The starting design was a 120-residue nanobody, modelled against an SMI1 / KNR4 family (SUKH-1) protein from Eubacteriales and resting on it mainly through CDR1 and CDR3.

Target: MWAKFDFNDPYEGEIIESINNIPIPVEYIDFMKKHNGGEGDTGKSWLLLYPFEELVEINEDYQEYLKDGFIIGSNGGGELFGINGDGKYFIVPDIVEEEYLTVIGNSIENLPEDINRYWSNQ

Starting nanobody: EVQLAESGGGLVEPGGSLRLSCAASGRLFSNYIAGWGRQAPGKQRELVATITGGRDTEYVDSVKGRFTISRDNAKNTVYLQMNSLKPEDTAVYYCNAYRRGPNGERKDSWGQGTQVTVSS

Co-folded model of the target and the binder:
């Protein structure tokens, strides 16, 4: 649950269904239609979730560094969050090397808890 | 890609206070580490305070306890509260923000600066 997260207004723009040829999960699109990103504290991490309309431009820089995924957010201090081609959520260093990519969850609803679990196991 | 504009500089007596503001433009400012640097005449610019998007702060020893950096991500604004000012704090103060690209390249943005003068 995204308690205490500071959400932007709902997204009302054009719906795209892929970024860099990677499908955007329908559950993520539905989430963004209600909550167009924002920022907050998960408990163990800061999380900036990018607005839907920014995803294409943000990910232009990552296309040649992420072969099977796209970036959806950041902790503002060295890590990025993304979605891979299997619809799984991952964390990766902001200096992107796919060998350091770690899958942390499978739904946007659980992302703050999945982030906290990741840091608890470090 | 972010543009920064400082305000709040001026002339103040020793022991006085000033509050600097930095208005950021551009998208996703909370994705940046923000800070304040200063450059005194004849010296190199030094970063004196930083704040992450998650609001973790760091200070150099010369200002610790006297200066407080803060940010309001909803307003894209960073502040520097400067208390107990000393003549050696006289400098042009610059707002700073940076992030890293996927190849590790760091890109800093700096404002135009605001003059702070501490003297009788």
């Amino acid at each position: 649950m995204w308690a205490k997260f500071d959400f932007n207004d709902p997204y009302e723009g054009e719906i795209i269904e892929s970024i860099n040829n990677i499908p955007i999960p329908v559950e993520y699109i539905d989430f963004m239609k209600k909550h167009n990103g924002g920022e907050g504290d998960t408990g163990k991490s800061w999380l900036l979730l990018y607005p839907f309309e920014e995803l294409v431009e943000i990910n232009e820089d990552y296309q040649e560094y992420l072969k099977d995924g796209f970036i959806i957010g950041s902790n503002g201090g060295g890590e990025l969050f993304g979605i891979n081609g299997d619809g799984k959520y991952f964390i990766v260093p902001d200096i992107v090397e796919e060998e350091y990519l770690t899958v942390i969850g499978n739904s946007i609803e659980n992302l703050p808890e999945d982030i906290n679990r990741y840091w608890s196991n470090q | 890609e972010v543009q920064l504009a400082e305000s709040g500089g001026g002339l103040v007596e020793p022991g006085g206070s000033l509050r600097l503001s930095c208005a950021a433009s551009g998208r996703l400012f909370s994705n940046y580490i923000a800070g304040w640097g200063r450059q005194a005449p004849g010296k190199q610019r030094e970063l004196v305070a930083t704040i992450t998007g998650g609001r973790d702060t760091e200070y150099v020893d010369s200002v610790k306890g006297r200066f407080t950096i803060s940010r309001d991500n909803a307003k894209n604004t960073v502040y520097l509260q400067m208390n107990s000012l000393k003549p050696e704090d006289t400098a042009v103060y610059y707002c700073n923000a940076y992030r890293r690209g996927p190849n590790g390249e760091r890109k800093d943005s700096w404002g135009q600066g605001t003059q702070v003068t501490v003297s009788s």

Every structure and outcome here reflects how a computational model saw the interface, and none was measured in a lab. Residues are numbered sequentially along each chain, not by an antibody scheme.

In the binder's CDR1, R27 formed a salt bridge with target E54, L28 lay against target Y50, P51 and I58, and N31 sat beside target L48 and Y50. In CDR3, P102 nestled among target D61, Y62, Y65 and V96, while N103 leaned on target Y65. Framework residue N73 hydrogen-bonded to target E39. This design was the first reference, the running best that each round modified and was judged against.

Round 1 made N31→D + K107→Y. N31 touched target L48 and Y50 and hydrogen-bonded to Y50 and S74, while K107 in CDR3 had no lasting contact. The pair was predicted to be beneficial and became the reference. D31 kept the same partners, Y107 found none, and binder R55 settled against target W46. Aspartate may accept those hydrogen bonds better, but neither substitution was tested alone.

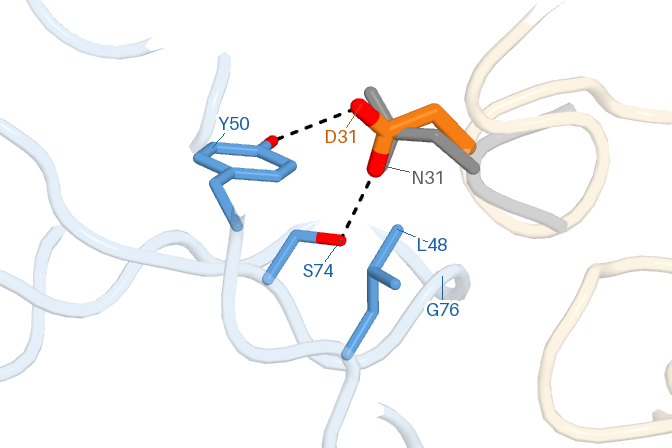
N31→D beside target L48, Y50, S74 and G76, with the old side chain gray, the new one orange and target residues blue. Dashes in these pictures mark polar contacts in a single prediction; the description keeps to bonds found in a majority of the models.

Round 2 tried G53→P + G54→A in CDR2. G53 shared a backbone hydrogen bond with target G76, and G54 grazed target W46 and N75. The variant was less likely to bind, by the model. P53 rested on target G76 and A54 on target W46, while binder R55 left W46 for a salt bridge with target E39. The backbone bond was gone, perhaps because proline lacks an amide hydrogen and restricts the loop.

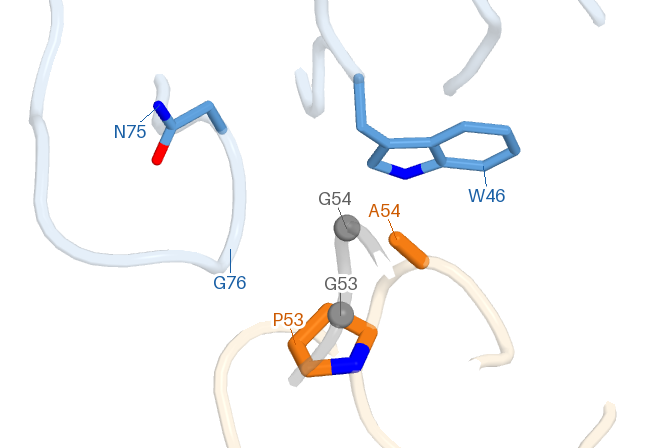
G53→P + G54→A with target W46, N75 and G76.

Round 3 combined R55→K + R100→H. R55 paired with target D41 and lay on W46, while R100 in CDR3 brushed target I95. The change was predicted to be neutral, so the reference stood. K55 kept target W46 and switched its salt bridge to E39, H100 pressed against target I95, and CDR1 lost some contacts. Gains and losses may have cancelled.

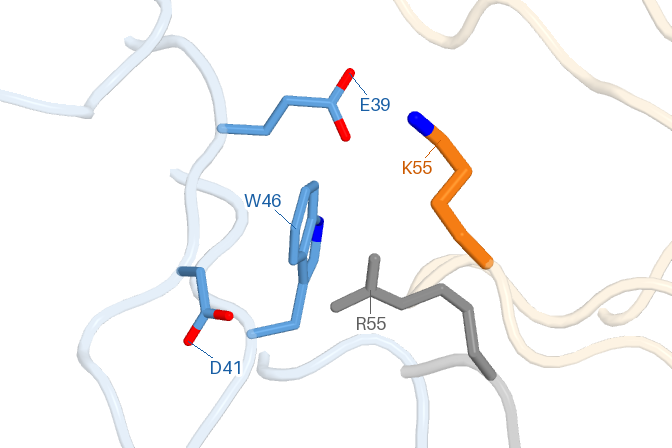
R55→K with target E39, D41 and W46.

Round 4 reversed a CDR2 charge with D56→R, where the aspartate had no consistent target partner. This was predicted to be strongly deleterious. The model could no longer place the nanobody reliably, a result the contacts do not explain.

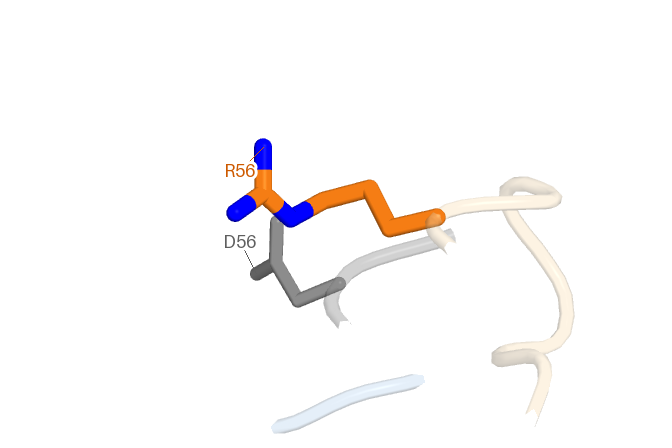
D56→R, with no target residue near enough to draw.

Round 5 tested R27→K, at an arginine then bridging target E54 and E57. By the model, binding was about as likely as before, and the substitution was not kept. The pose shifted, leaving K27 without a steady partner while binder R99 gained a salt bridge to target D61. One charge pair may have made up for the others.

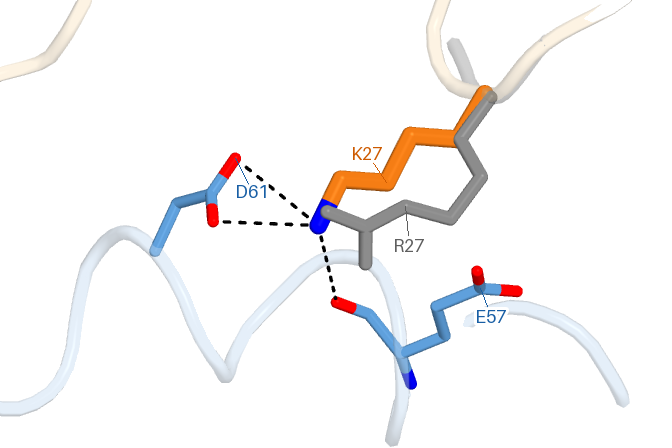
R27→K near target E57 and D61, with the old binder overlaid on the new pose.

Round 6 introduced T52→I in CDR2, where threonine only skimmed target G76 and G77. This design was more likely to bind, by the model, and became the reference. I52 made just glancing contact with target E39 and L48, but the nanobody repositioned. Binder F29 came against target E54, E57 and I58, while binder L28, S30 and D31 each gave up a contact. The benefit probably came more from this new seating than from isoleucine's own contacts.

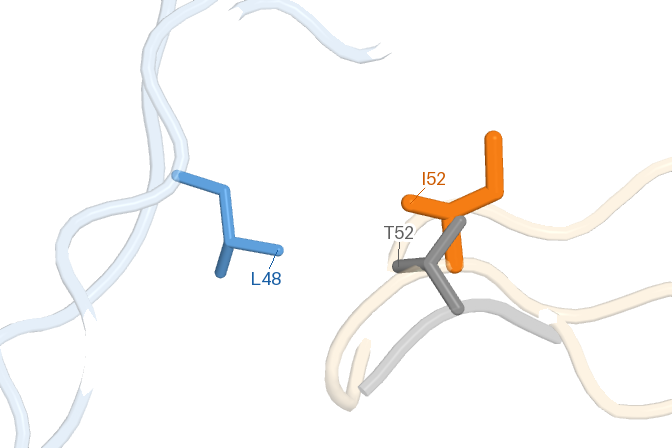
T52→I near target L48, with the old binder overlaid on the new pose.

Round 7 made R99→A in CDR3, at an arginine that now formed a salt bridge with target D61. The variant was far less likely to bind, by the model, and had no dependable pose. Alanine cannot supply that charge pair, which suggests the bridge helped anchor the loop.

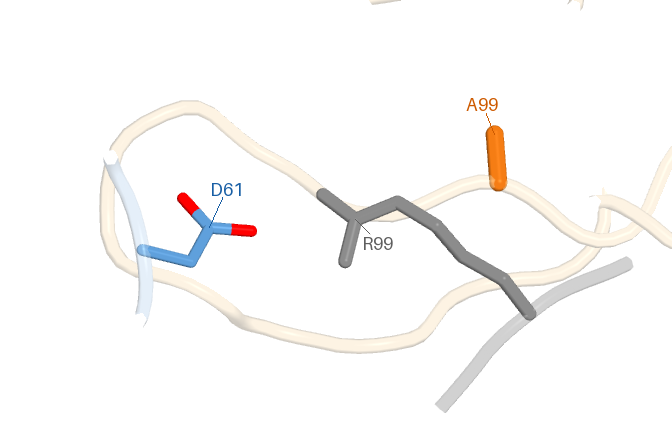
R99→A near target D61, with the variant placed on the earlier pose.

Round 8 changed its neighbour with R100→F. The arginine paired with target D94 and rested on I95. The substitution was predicted to be strongly deleterious, and no convincing complex emerged. Since histidine had been tolerated in round 3, albeit in another pose and with a second substitution, this spot beside an acid may need a polar side chain.

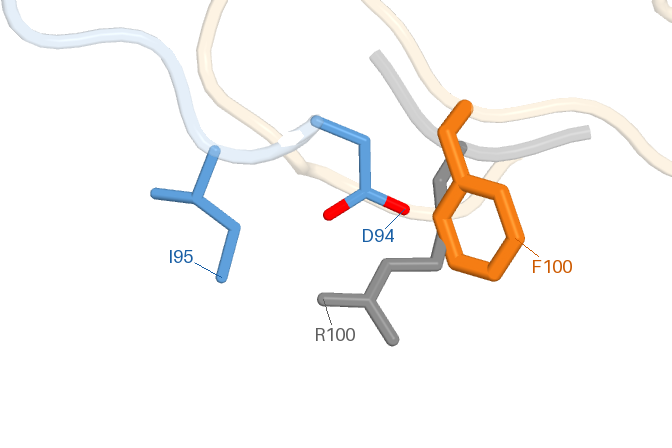
R100→F near target D94 and I95, with the variant placed on the earlier pose.

Round 9 joined G53→Y + R99→T. G53 lightly touched target E39 and L48, and R99 held its bridge to target D61. By the model, binding became much less likely, with no reliable placement. Losing R99 could account for that alone, as in round 7, although the bulky tyrosine may also have crowded CDR2.

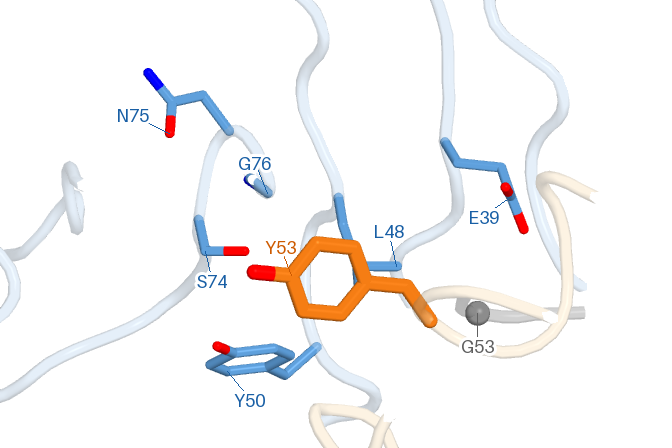
G53→Y among target E39, L48, Y50, S74, N75 and G76, with the variant placed on the earlier pose.

Round 10 tried G53→S by itself, at the same glycine near target E39 and L48. It was predicted to be strongly deleterious. S53 gained a hydrogen bond to target E39, but binder R55 lost its backbone bond to that residue, and binder S30 and D31 came away from target Y50 and I58, respectively. With proline and tyrosine also appearing in poorer variants, the loop seemed to need glycine's small size or flexibility.

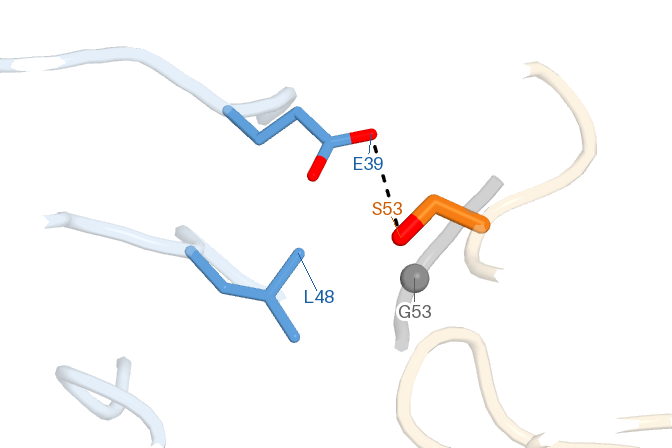
G53→S with target E39 and L48.

Round 11 made S30→M in CDR1. Serine lay against target Y50 and hydrogen-bonded to target E54 through both backbone and side chain. The variant was far less likely to bind, by the model, and its position was uncertain. Methionine has no hydroxyl and is much longer, so it probably fitted this compact polar site badly.

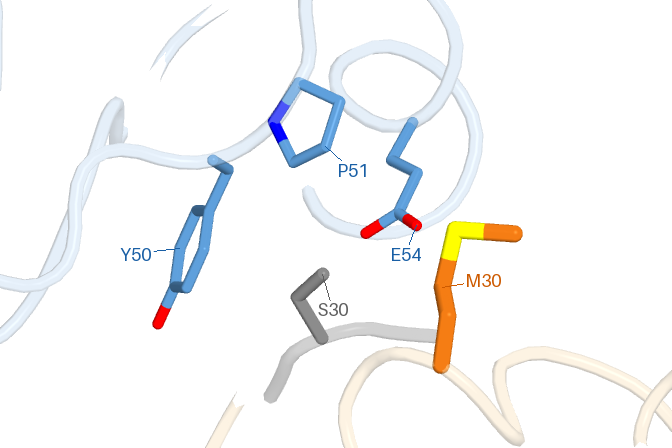
S30→M near target Y50, P51 and E54, with the variant placed on the earlier pose.

Round 12 applied D56→R to the current reference, in which D56 brushed target E39 and W46. It was predicted to be beneficial and was carried forward. R56 lay against target W46, plausibly because arginine's flat, positive tip suits an aromatic ring with an acid nearby. The same substitution had fared very badly in round 4, before T52→I, so the shifted pose likely brought a useful partner within reach.

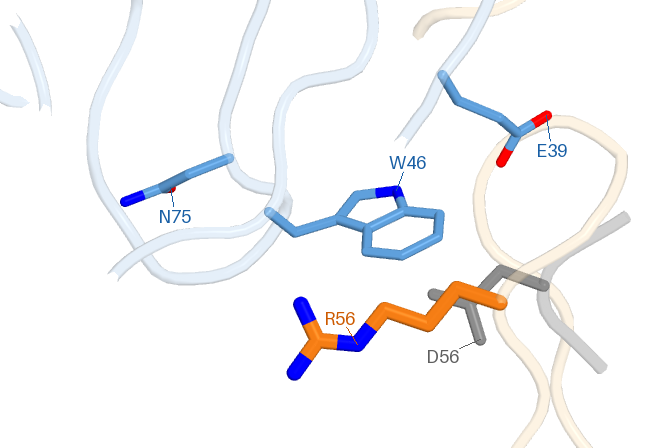
D56→R with target E39, W46 and N75.

Round 13 tested G54→N + P102→F. The backbone of G54 hydrogen-bonded to target E39, while P102 sat among target D61, Y62, Y65 and V96, with a backbone bond to V96. The pair was predicted to be deleterious. Both hydrogen bonds survived, but F102 no longer fitted closely against target V96, suggesting that the larger ring matched this surface less well.

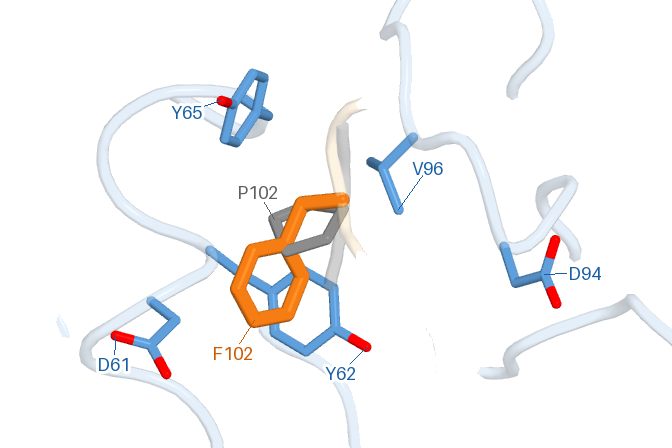
P102→F with target D61, Y62, Y65, D94 and V96.

Round 14 made P102→E alone, at the proline lodged against those target tyrosines and V96. Binding was much less likely, by the model, which could not settle on a pose. A negative charge was probably unwelcome in a largely hydrophobic niche flanked by target D61 and D94.

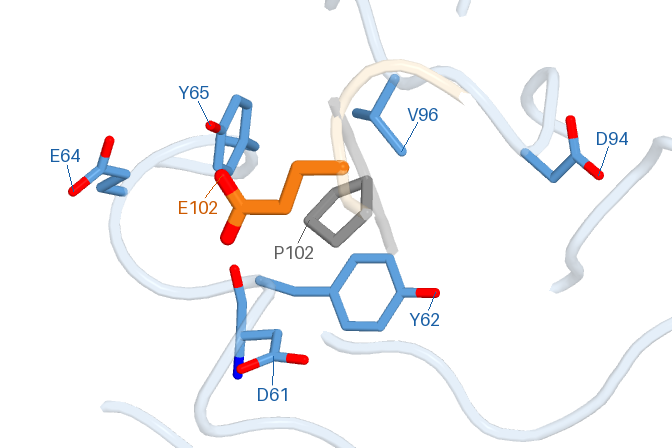
P102→E near target D61, Y62, E64, Y65, D94 and V96, with the variant placed on the earlier pose.

Round 15 introduced G54→L, at the glycine whose backbone bonded to target E39. This was predicted to be neutral and was not adopted. L54 kept the bond and added nothing, as might be expected where the main chain does the work.

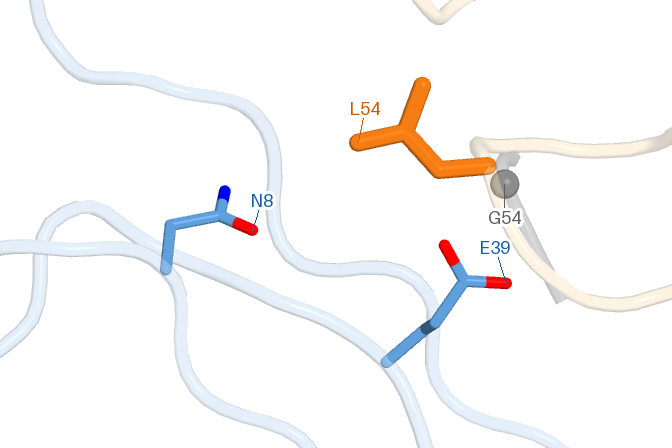
G54→L with target N8 and E39.

Round 16 paired G54→A + P102→I, again changing the glycine bonded to target E39 and the proline against target D61, Y62, Y65 and V96. The combination was predicted to be strongly deleterious. A54 kept its bond and binder R100 gained contact with target D94, but I102 lost both its packing and its backbone bond with target V96. Because binder position 54 had tolerated leucine, replacing the proline was the likelier cause.

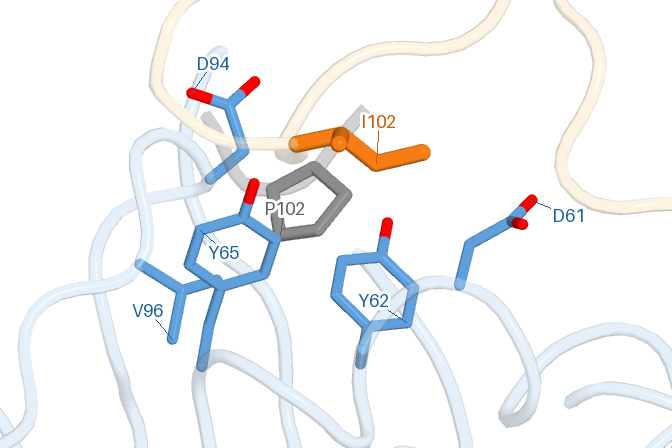
P102→I with target D61, Y62, Y65, D94 and V96.

The best design overall was the reference from round 12, carrying N31→D + T52→I + D56→R + K107→Y. By the model, it was far more likely to bind than the start, although its interface was predicted with only moderate confidence.

Final nanobody: EVQLAESGGGLVEPGGSLRLSCAASGRLFSDYIAGWGRQAPGKQRELVATIIGGRRTEYVDSVKGRFTISRDNAKNTVYLQMNSLKPEDTAVYYCNAYRRGPNGERYDSWGQGTQVTVSS

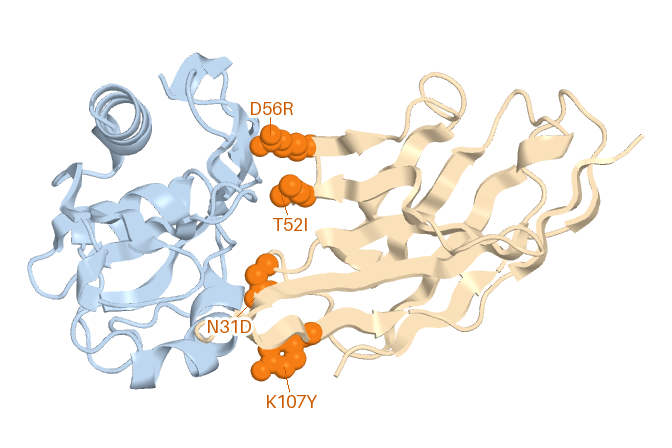
The whole final complex, with the target pale blue, the binder pale orange and side chains that differ from the start as orange spheres.

For this target, the predictions favor a binder that meets acidic residues with arginines and hydrogen bonds while fitting closely against the hydrophobic patches between them. In CDR3, that means proline at 102 against target Y62, Y65 and V96, arginine at 99 for target D61, and a polar residue such as arginine at 100 beside target D94 and I95. In CDR1, they favor an aromatic F29 on the target helix bearing E54 and I58, a small hydrogen-bonding S30 at target E54, and D31 against target Y50. In CDR2, they favor isoleucine at 52 by target G76, glycine at 53 and, once I52 is present, arginine at 56 on target W46.

Binder positions 27 and 55 appeared to tolerate lysine in the earlier pose, and position 54 accepted leucine in the later one. The predictions argue against removing the charge at 99, placing a bulky hydrophobic residue at 30 or 100, adding a side chain at 53, or replacing the proline at 102.